The target is an HTH arsR-type domain-containing protein from Streptosporangiales.

Target sequence: MKDDEPYLLDDPDRLKALAHPMRRAMLTHLNVHGPATSTTLGELLGAKTGTTSYHLRQLEKYGFIEEIPERSTGRERWWRRAKVPRDLRLPTPDQVAPEDRAVLEEFHRVGYEEDRALFERFPAAYRADPGWARGSRGLARMTREELDAFYEEYIALLLRYSRPADEAPPDARPVHVRLFTLPADES

Starting nanobody, numbered sequentially along the chain: DVQLVESGGGLVQPGGSLRLSCAASGFTDRLYALGWFRQAPGKEREFIGAIDVIMDETLYADSEQGRFTISRDNSKNTLYLQMNSLRPEDTAVYYCAKLKERDLMGDDPEDYDYWGQGTLVTVSS

The predicted pose of the binder on its target:
């Protein structure tokens, strides 16, 4: 089974696991910085040990992280991101049951706040290192079918670089990438 | 106004059971979580557990030893705390509380902005 085939995240339990803001922050840390201990994650989030462990267990239960048993000797428990489909797609509201729409709304609220925070960092990051922080501006004219094709080509391009740290060159850095399109003729 | 009213406290023998209720009303904002705390004489308020009403998940304090169960009425009006195998050290005033904001961990009294009046549980023989 190929890890880069599209997977629609429409399972309510898995959607709930990722919708909690604290669990999103933990997963982001593991994605960007690699394996971490429960202690490190708790300190970064300002959480008590029990609360940290609870949220890590929810992520583990639904398959988003896994313990590293050979590093978890003694008092420290080590966690890493589990292998999940690299092309993970979010449902539209029509693709979830009405009772699950509040969870989907919360998932998006957290994601939009994360996107806003990243964009707010961009001007300073660009001034500090325009080799790593880059942006572009453009206006395209597309039919809906052309936009669908463009989106799939963009995802395919991104997936060529969506690899774990141990499969990347040693000098590779994690890079946040975001794409938005918006009709320019609406008011 | 948000109101949280605890009930069900009383005198119970060691080894006994008791079910506390928290009637919640008056919400004009999104309700994210409700929690149970207790305060024994001369001690600080202690986190017991909380329920996330969006995710329908329950978090318990580390010190919890499986004797207490938090549940919620599907009508979303009542939070419960089932306490089993009670001990004299469980004697305390029990409070329910409402989480201030979504992005708080919910395991600290400062994370909560509305509190019930409390209900006294006395475990003694």
């Amino acid at each position: 089974m190929k890890d880069d085939e599209p997977y629609l995240l429409d399972d309510p339990d898995r959607l709930k696991a990722l919708a909690h803001p604290m669990r999103r922050a933990m997963l982001t840390h593991l994605n960007v910085h690699g394996p971490a201990t429960s202690t490190t994650l708790g300190e970064l989030l300002g959480a008590k040990t029990g609360t940290t462990s609870y949220h890590l267990r929810q992520l583990e239960k639904y398959g988003f992280i896994e313990e590293i048993p050979e590093r978890s000797t003694g008092r420290e428990r080590w966690w890493r991101r589990a292998k999940v489909p690299r092309d993970l797609r979010l449902p539209t509201p029509d693709q979830v049951a009405p009772e699950d729409r509040a969870v989907l709304e919360e998932f998006h609220r957290v994601g939009y706040e994360e996107d806003r925070a990243l964009f707010e960092r961009f001007p300073a990051a660009y001034r500090a290192d325009p080799g790593w922080a880059r942006g572009s501006r453009g206006l395209a004219r597309m039919t809906r079918e052309e936009l669908d094709a463009f989106y799939e080509e963009y995802i395919a391009l991104l997936l060529r670089y969506s690899r774990p740290a141990d499969e990347a060159p040693p000098d590779a850095r994690p890079v946040h990438v975001r794409l938005f399109t918006l009709p320019a003729d609406e008011s | 106004d948000v109101q949280l009213v605890e009930s069900g406290g009383g005198l119970v023998q060691p080894g006994g059971s008791l079910r506390l209720s928290c009637a919640a009303s008056g919400f004009t904002d999104r309700l994210y979580a409700l929690g149970w705390f207790r305060q024994a004489p001369g001690k600080e308020r202690e986190f017991i557990g909380a329920i996330d009403v969006i995710m329908d998940e329950t978090l318990y304090a580390d010190s919890e030893q499986g004797r207490f169960t938090i549940s919620r009425d599907n009508s979303k009006n009542t939070l419960y705390l089932q306490m089993n195998s009670l001990r004299p050290e469980d004697t305390a005033v029990y409070y329910c509380a409402k989480l201030k904001e979504r992005d708080l961990m919910g395991d600290d009294p400062e994370d909560y902005d509305y509190w019930g009046q409390g209900t006294l549980v006395t475990v003694s023989s």

However plausible they look, the structures and binding effects described here are all predictions, not measurements.

What does M55F, in the binder's CDR2, do to the starting design?

Result: Predicted affinity is essentially unchanged, and the start remains the parent, the design on which variants are built. Met55 rests against target Lys16, Ala19, His20, Val103 and Glu106. Phenylalanine keeps most of this packing and meets Lys16 through a backbone hydrogen bond, so either hydrophobic side chain seems to fit.

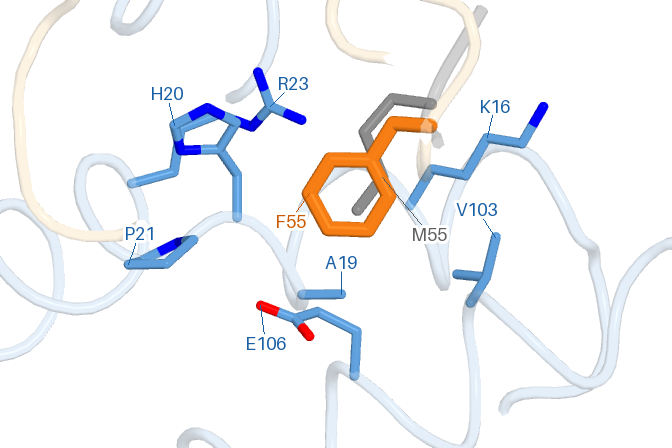
M55F, with the old side chain gray, the new one orange and target residues blue, including Lys16, Ala19, His20, Val103 and Glu106. Throughout, dashed lines are the polar contacts of just the one model drawn; the text counts only contacts that most of the models share.

What happens with M55F+R102D, which also alters CDR3?

Result: This variant is inferior by the score. In the parent, Arg102 lies against target Pro21, Glu106 and Arg109 and forms a salt bridge with Glu106. The variant cannot be placed reliably, but since M55F alone is neutral, the likely cause is an aspartate facing that glutamate.

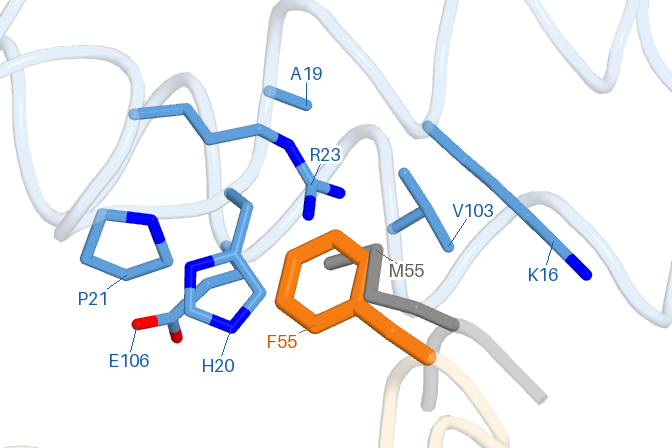
M55F from this pair, beside target Lys16, Ala19, His20 and Glu106.

How does R102K, which keeps the positive charge, fare?

Result: It is expected to reduce affinity. No dependable pose emerges, but charge alone appears insufficient. Lysine lacks arginine's flat guanidinium group, which may matter for pairing with target Glu106.

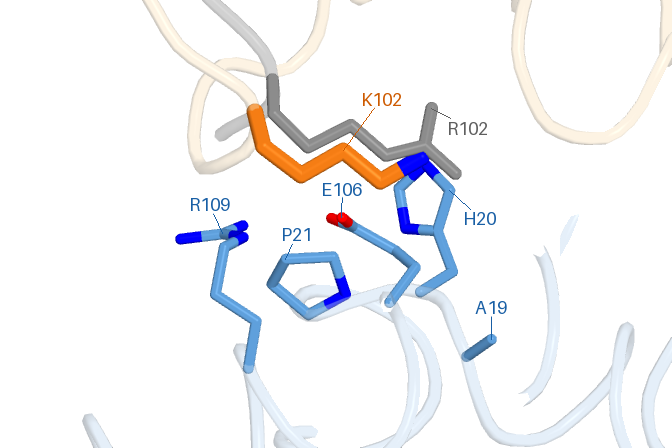
R102K near target Pro21, Glu106 and Arg109.

What follows from M55Y+D108Q, in CDR2 and CDR3?

Result: The pair scores as inferior to the parent. It puts a phenol at the well-packed position 55 and neutralizes binder Asp108, which only grazes target Lys48. The new contacts are uncertain, and this variant alone cannot separate the two effects.

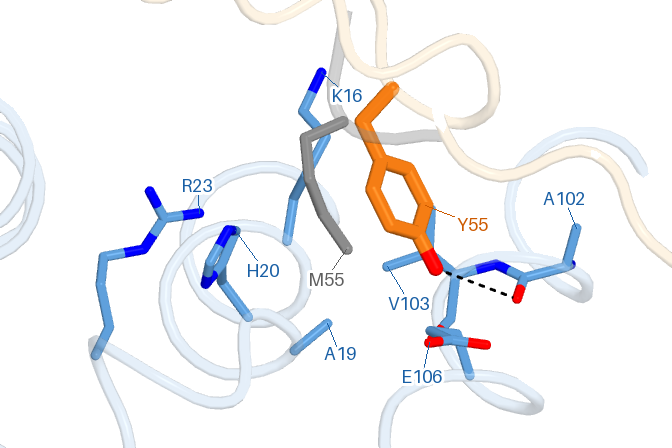
M55Y from this pair, among target Lys16, His20, Val103 and Glu106.

And M55Y on its own?

Result: It too is expected to reduce affinity. Tyrosine differs from the tolerated phenylalanine only by a hydroxyl, which may be hard to accommodate near target Ala19 and Val103. There is no trustworthy structure to confirm this.

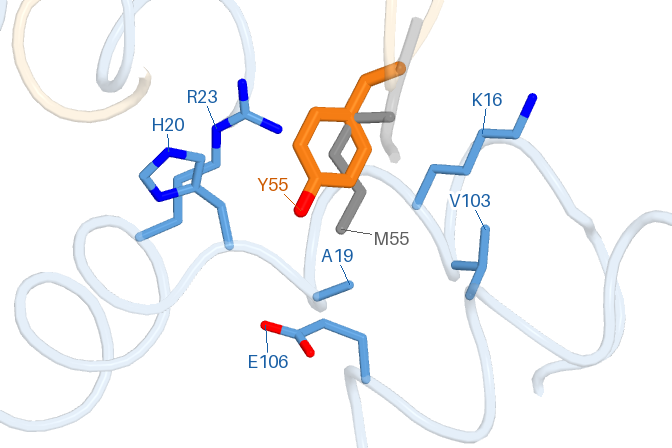
M55Y beside target Lys16, Ala19, His20 and Val103.

How does M55Q+M105W compare with the parent?

Result: It is inferior by the score, and its binding geometry is unresolved. Glutamine makes position 55 polar, while tryptophan adds rigid bulk where Met105 of CDR3 fits against target Met22 and Ala47. Either could be responsible.

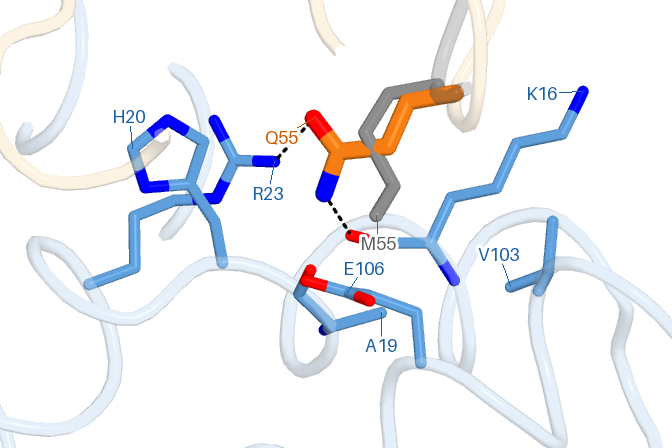
M55Q with target Lys16, Ala19, His20 and Val103.

What about Y32K+D108W, in CDR1 and CDR3?

Result: Reduced affinity is predicted. Both binder positions are peripheral, with Tyr32 just brushing target Glu106 and Asp108 just reaching target Lys48. These faint contacts do not explain the loss, and the variant has no reliable pose.

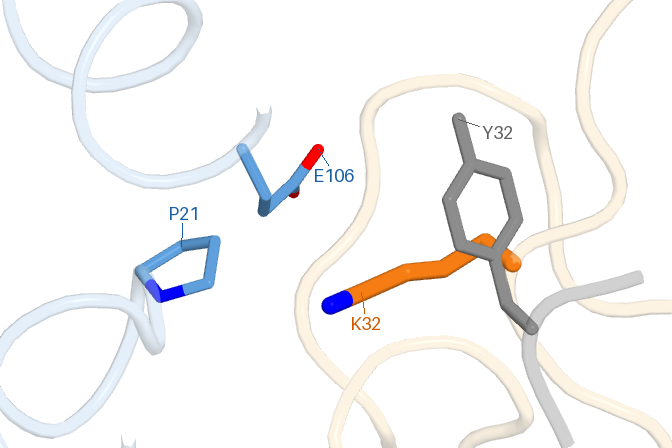
Y32K near target Pro21 and Glu106.

What does an aromatic ring do in R102F?

Result: The variant is inferior by the score. Phenylalanine might still lean on target Pro21, but it cannot form the salt bridge with Glu106. That is a plausible cause, although its placement is uncertain.

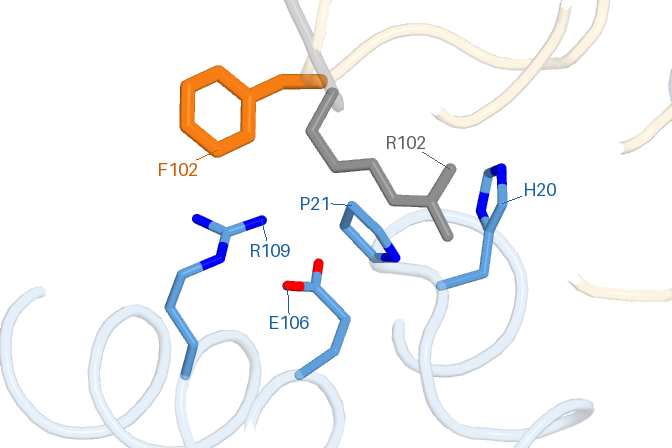
R102F beside target His20, Pro21, Glu106 and Arg109.

How does the polar ring of R102H behave?

Result: This mutation is expected to reduce affinity. The model settles on no clear arrangement, but histidine is shorter than arginine and mostly uncharged, so it is probably a poorer partner for target Glu106.

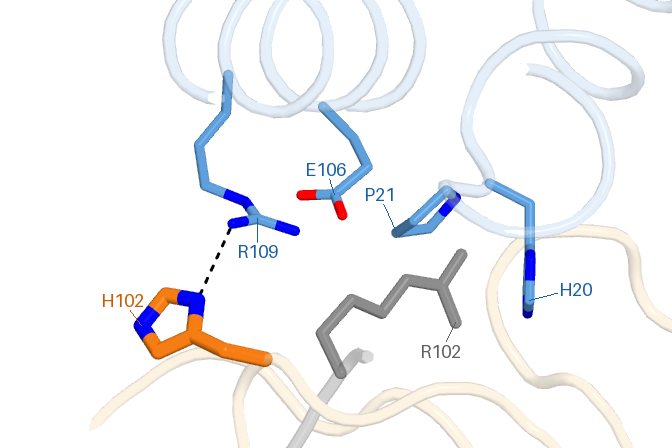
R102H beside target His20, Pro21, Glu106 and Arg109.

What if a CDR2 mutation joins it, in D52T+R102H?

Result: The combination is inferior to the parent by the score. Binder Asp52 has only marginal contact with target His20, and the variant's contacts are unknown. R102H is already unfavorable alone, so little can be concluded about threonine.

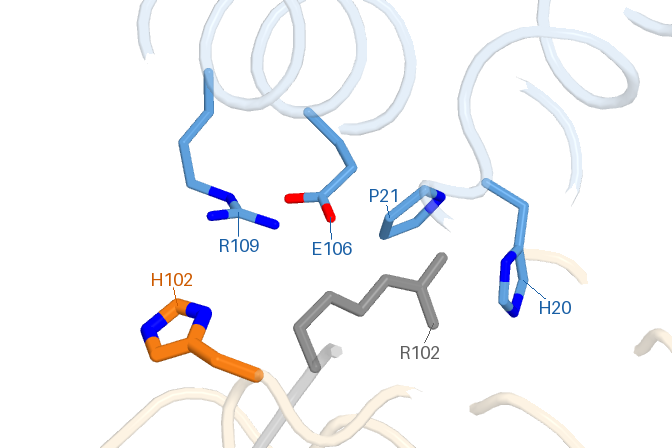
R102H laid onto the parent's pose, near target Pro21, Glu106 and Arg109.

What is the effect of D103M, next along CDR3?

Result: Affinity is expected to fall. Binder Asp103 forms a salt bridge with target Arg109, which methionine cannot replace. The aspartate may also offset repulsion between Arg109 and binder Arg102, though the variant's structure is too uncertain to show it.

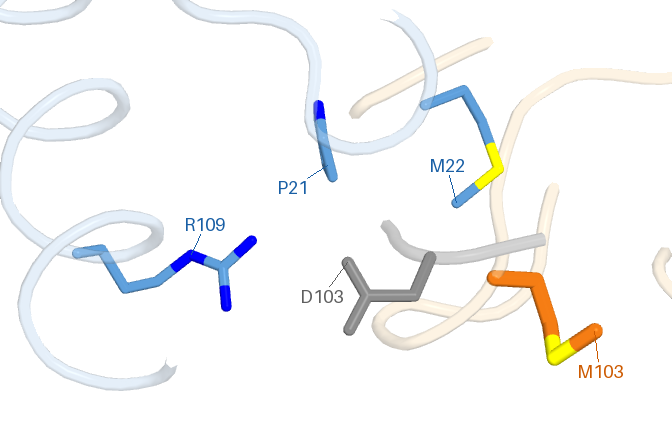
D103M laid onto the parent's pose, near target Pro21, Met22 and Arg109.

What comes of the larger ring in R102W?

Result: It is inferior by the score, with no well-defined pose. Like the other replacements for binder Arg102, tryptophan gives up the guanidinium that pairs with target Glu106, and extra surface apparently does not compensate.

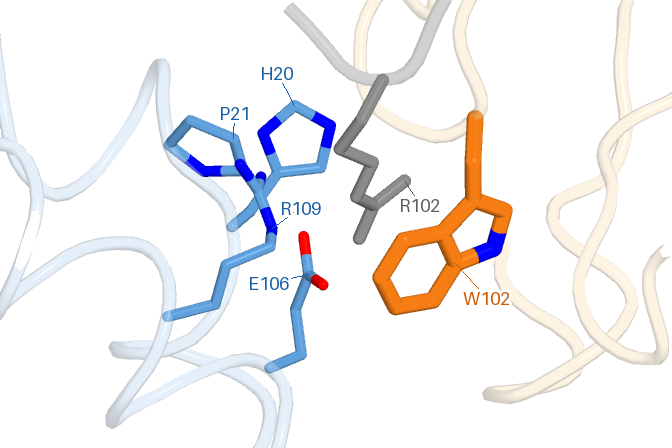
R102W laid onto the parent's pose, near target Pro21, Glu106 and Arg109.

How does E57V+M105Y turn out?

Result: It scores as inferior, so the start is still the parent. In CDR2, Glu57 forms a salt bridge with target Arg23 and a hydrogen bond with target Tyr54, neither possible for a valine side chain. Tyrosine also enlarges position 105 beside target Met22 and Ala47. Neither mutation is isolated, and no credible pose shows which matters.

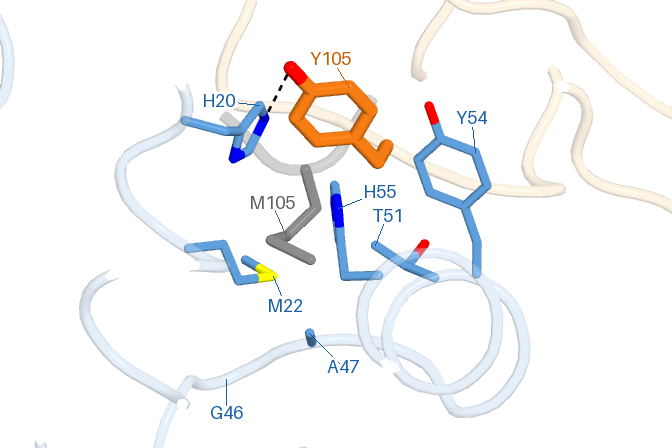
M105Y near target Met22, Ala47, Thr51 and His55.

What happens with I54W+G106I, in CDR2 and CDR3?

Result: The pair is expected to enhance affinity greatly, and this variant becomes the parent. Binder Trp54 keeps the isoleucine's contacts with target Val103 and Glu106, and also lies against Lys16, hydrogen bonding to its backbone. Binder Gly106 has no consistent partner, whereas Ile106 rests on target Tyr54 and makes a backbone hydrogen bond to target Thr51.

The binder also shifts. Its Asp52 gains packing and a hydrogen bond with target Tyr54, its Met55 trades target Ala19 and Glu106 for Ala17, and its Glu57 loses the salt bridge to target Arg23. The added packing and hydrogen bonds probably outweigh these losses, but neither mutation can be credited separately.

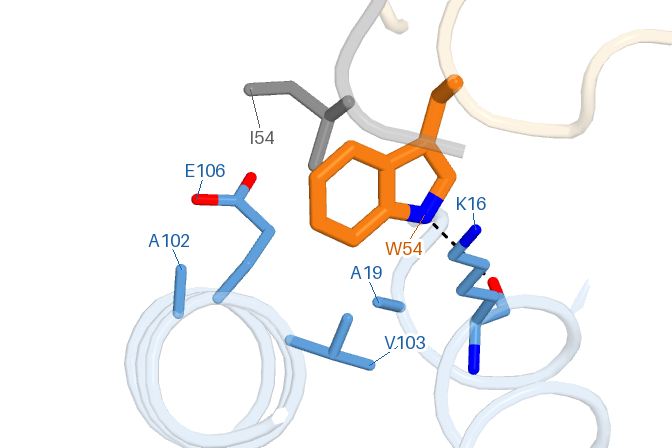
I54W beside target Lys16, Val103 and Glu106.

How does E57D+D108S fare on this parent?

Result: It is superior by the score, and both mutations are carried forward. In the parent, binder Glu57 touches target Tyr54 and pairs with Lys61. The shorter aspartate keeps that salt bridge and adds a hydrogen bond to target Gln58, while binder Leu59 gains contact with target Gly50. Binder Ser108 gives up the salt bridge that Asp108 makes with target Lys48 in this parent. A closer polar fit at 57 may explain the gain, though neither mutation is tested alone.

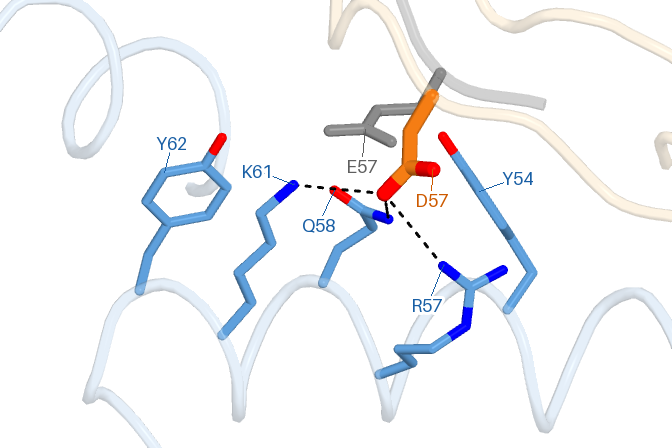
E57D near target Tyr54, Arg57, Gln58 and Lys61.

What does L104Y do in CDR3?

Result: It is expected to enhance affinity and is kept. Binder Leu104 contacts only target His20, while tyrosine spreads across His20, Pro21 and Met22 and makes a backbone hydrogen bond to target His55. This broader contact seems to outweigh a salt bridge lost between binder Arg30 and target Glu106.

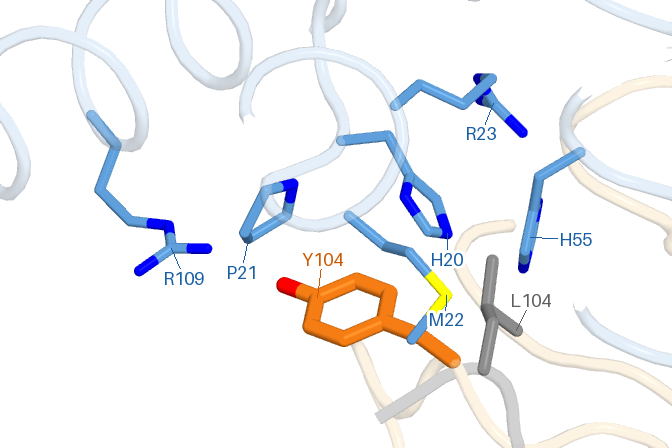
L104Y beside target His20, Pro21, Met22 and His55.

The highest-ranked design carries I54W+E57D+L104Y+G106I+D108S. It is far superior to the start by the score, and its interface is predicted with confidence.

Final sequence: DVQLVESGGGLVQPGGSLRLSCAASGFTDRLYALGWFRQAPGKEREFIGAIDVWMDDTLYADSEQGRFTISRDNSKNTLYLQMNSLRPEDTAVYYCAKLKERDYMIDSPEDYDYWGQGTLVTVSS

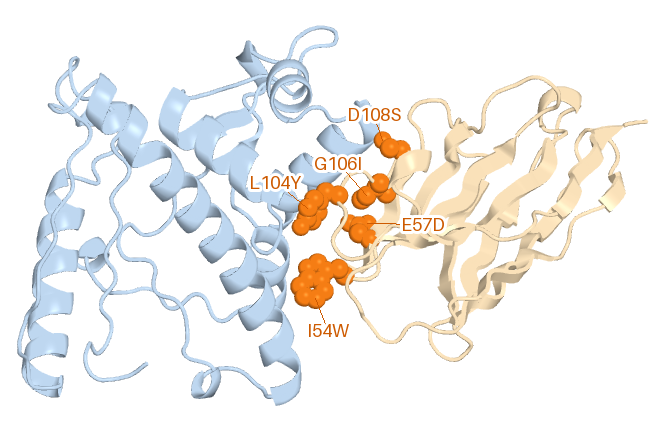
The final complex, with the target pale blue, the binder pale orange and the side chains that differ from the start as orange spheres.

What does this target want from a binder?

The predictions favor broad packing from CDR2 and CDR3: Trp54 against target Lys16, Val103 and Glu106 together with Ile106 on target Tyr54, and Tyr104 across target His20, Pro21 and Met22. Binder Met55 and Met105 add flexible hydrophobic contacts, with phenylalanine comparable at 55 in the starting design.

Around this packing they favor binder Arg102 paired with target Glu106, and Asp57, tested alongside Ser108, facing target Arg57, Gln58 and Lys61. Binder Asp52 and Asp107 supply hydrogen bonds to target Tyr54 and Thr51, respectively.

Judged on the starting design, the predictions argue against replacing Arg102, even with lysine, and against tyrosine at 55 or methionine at 103. Large aromatics at 105 are also suspect, although they appear only in paired mutations.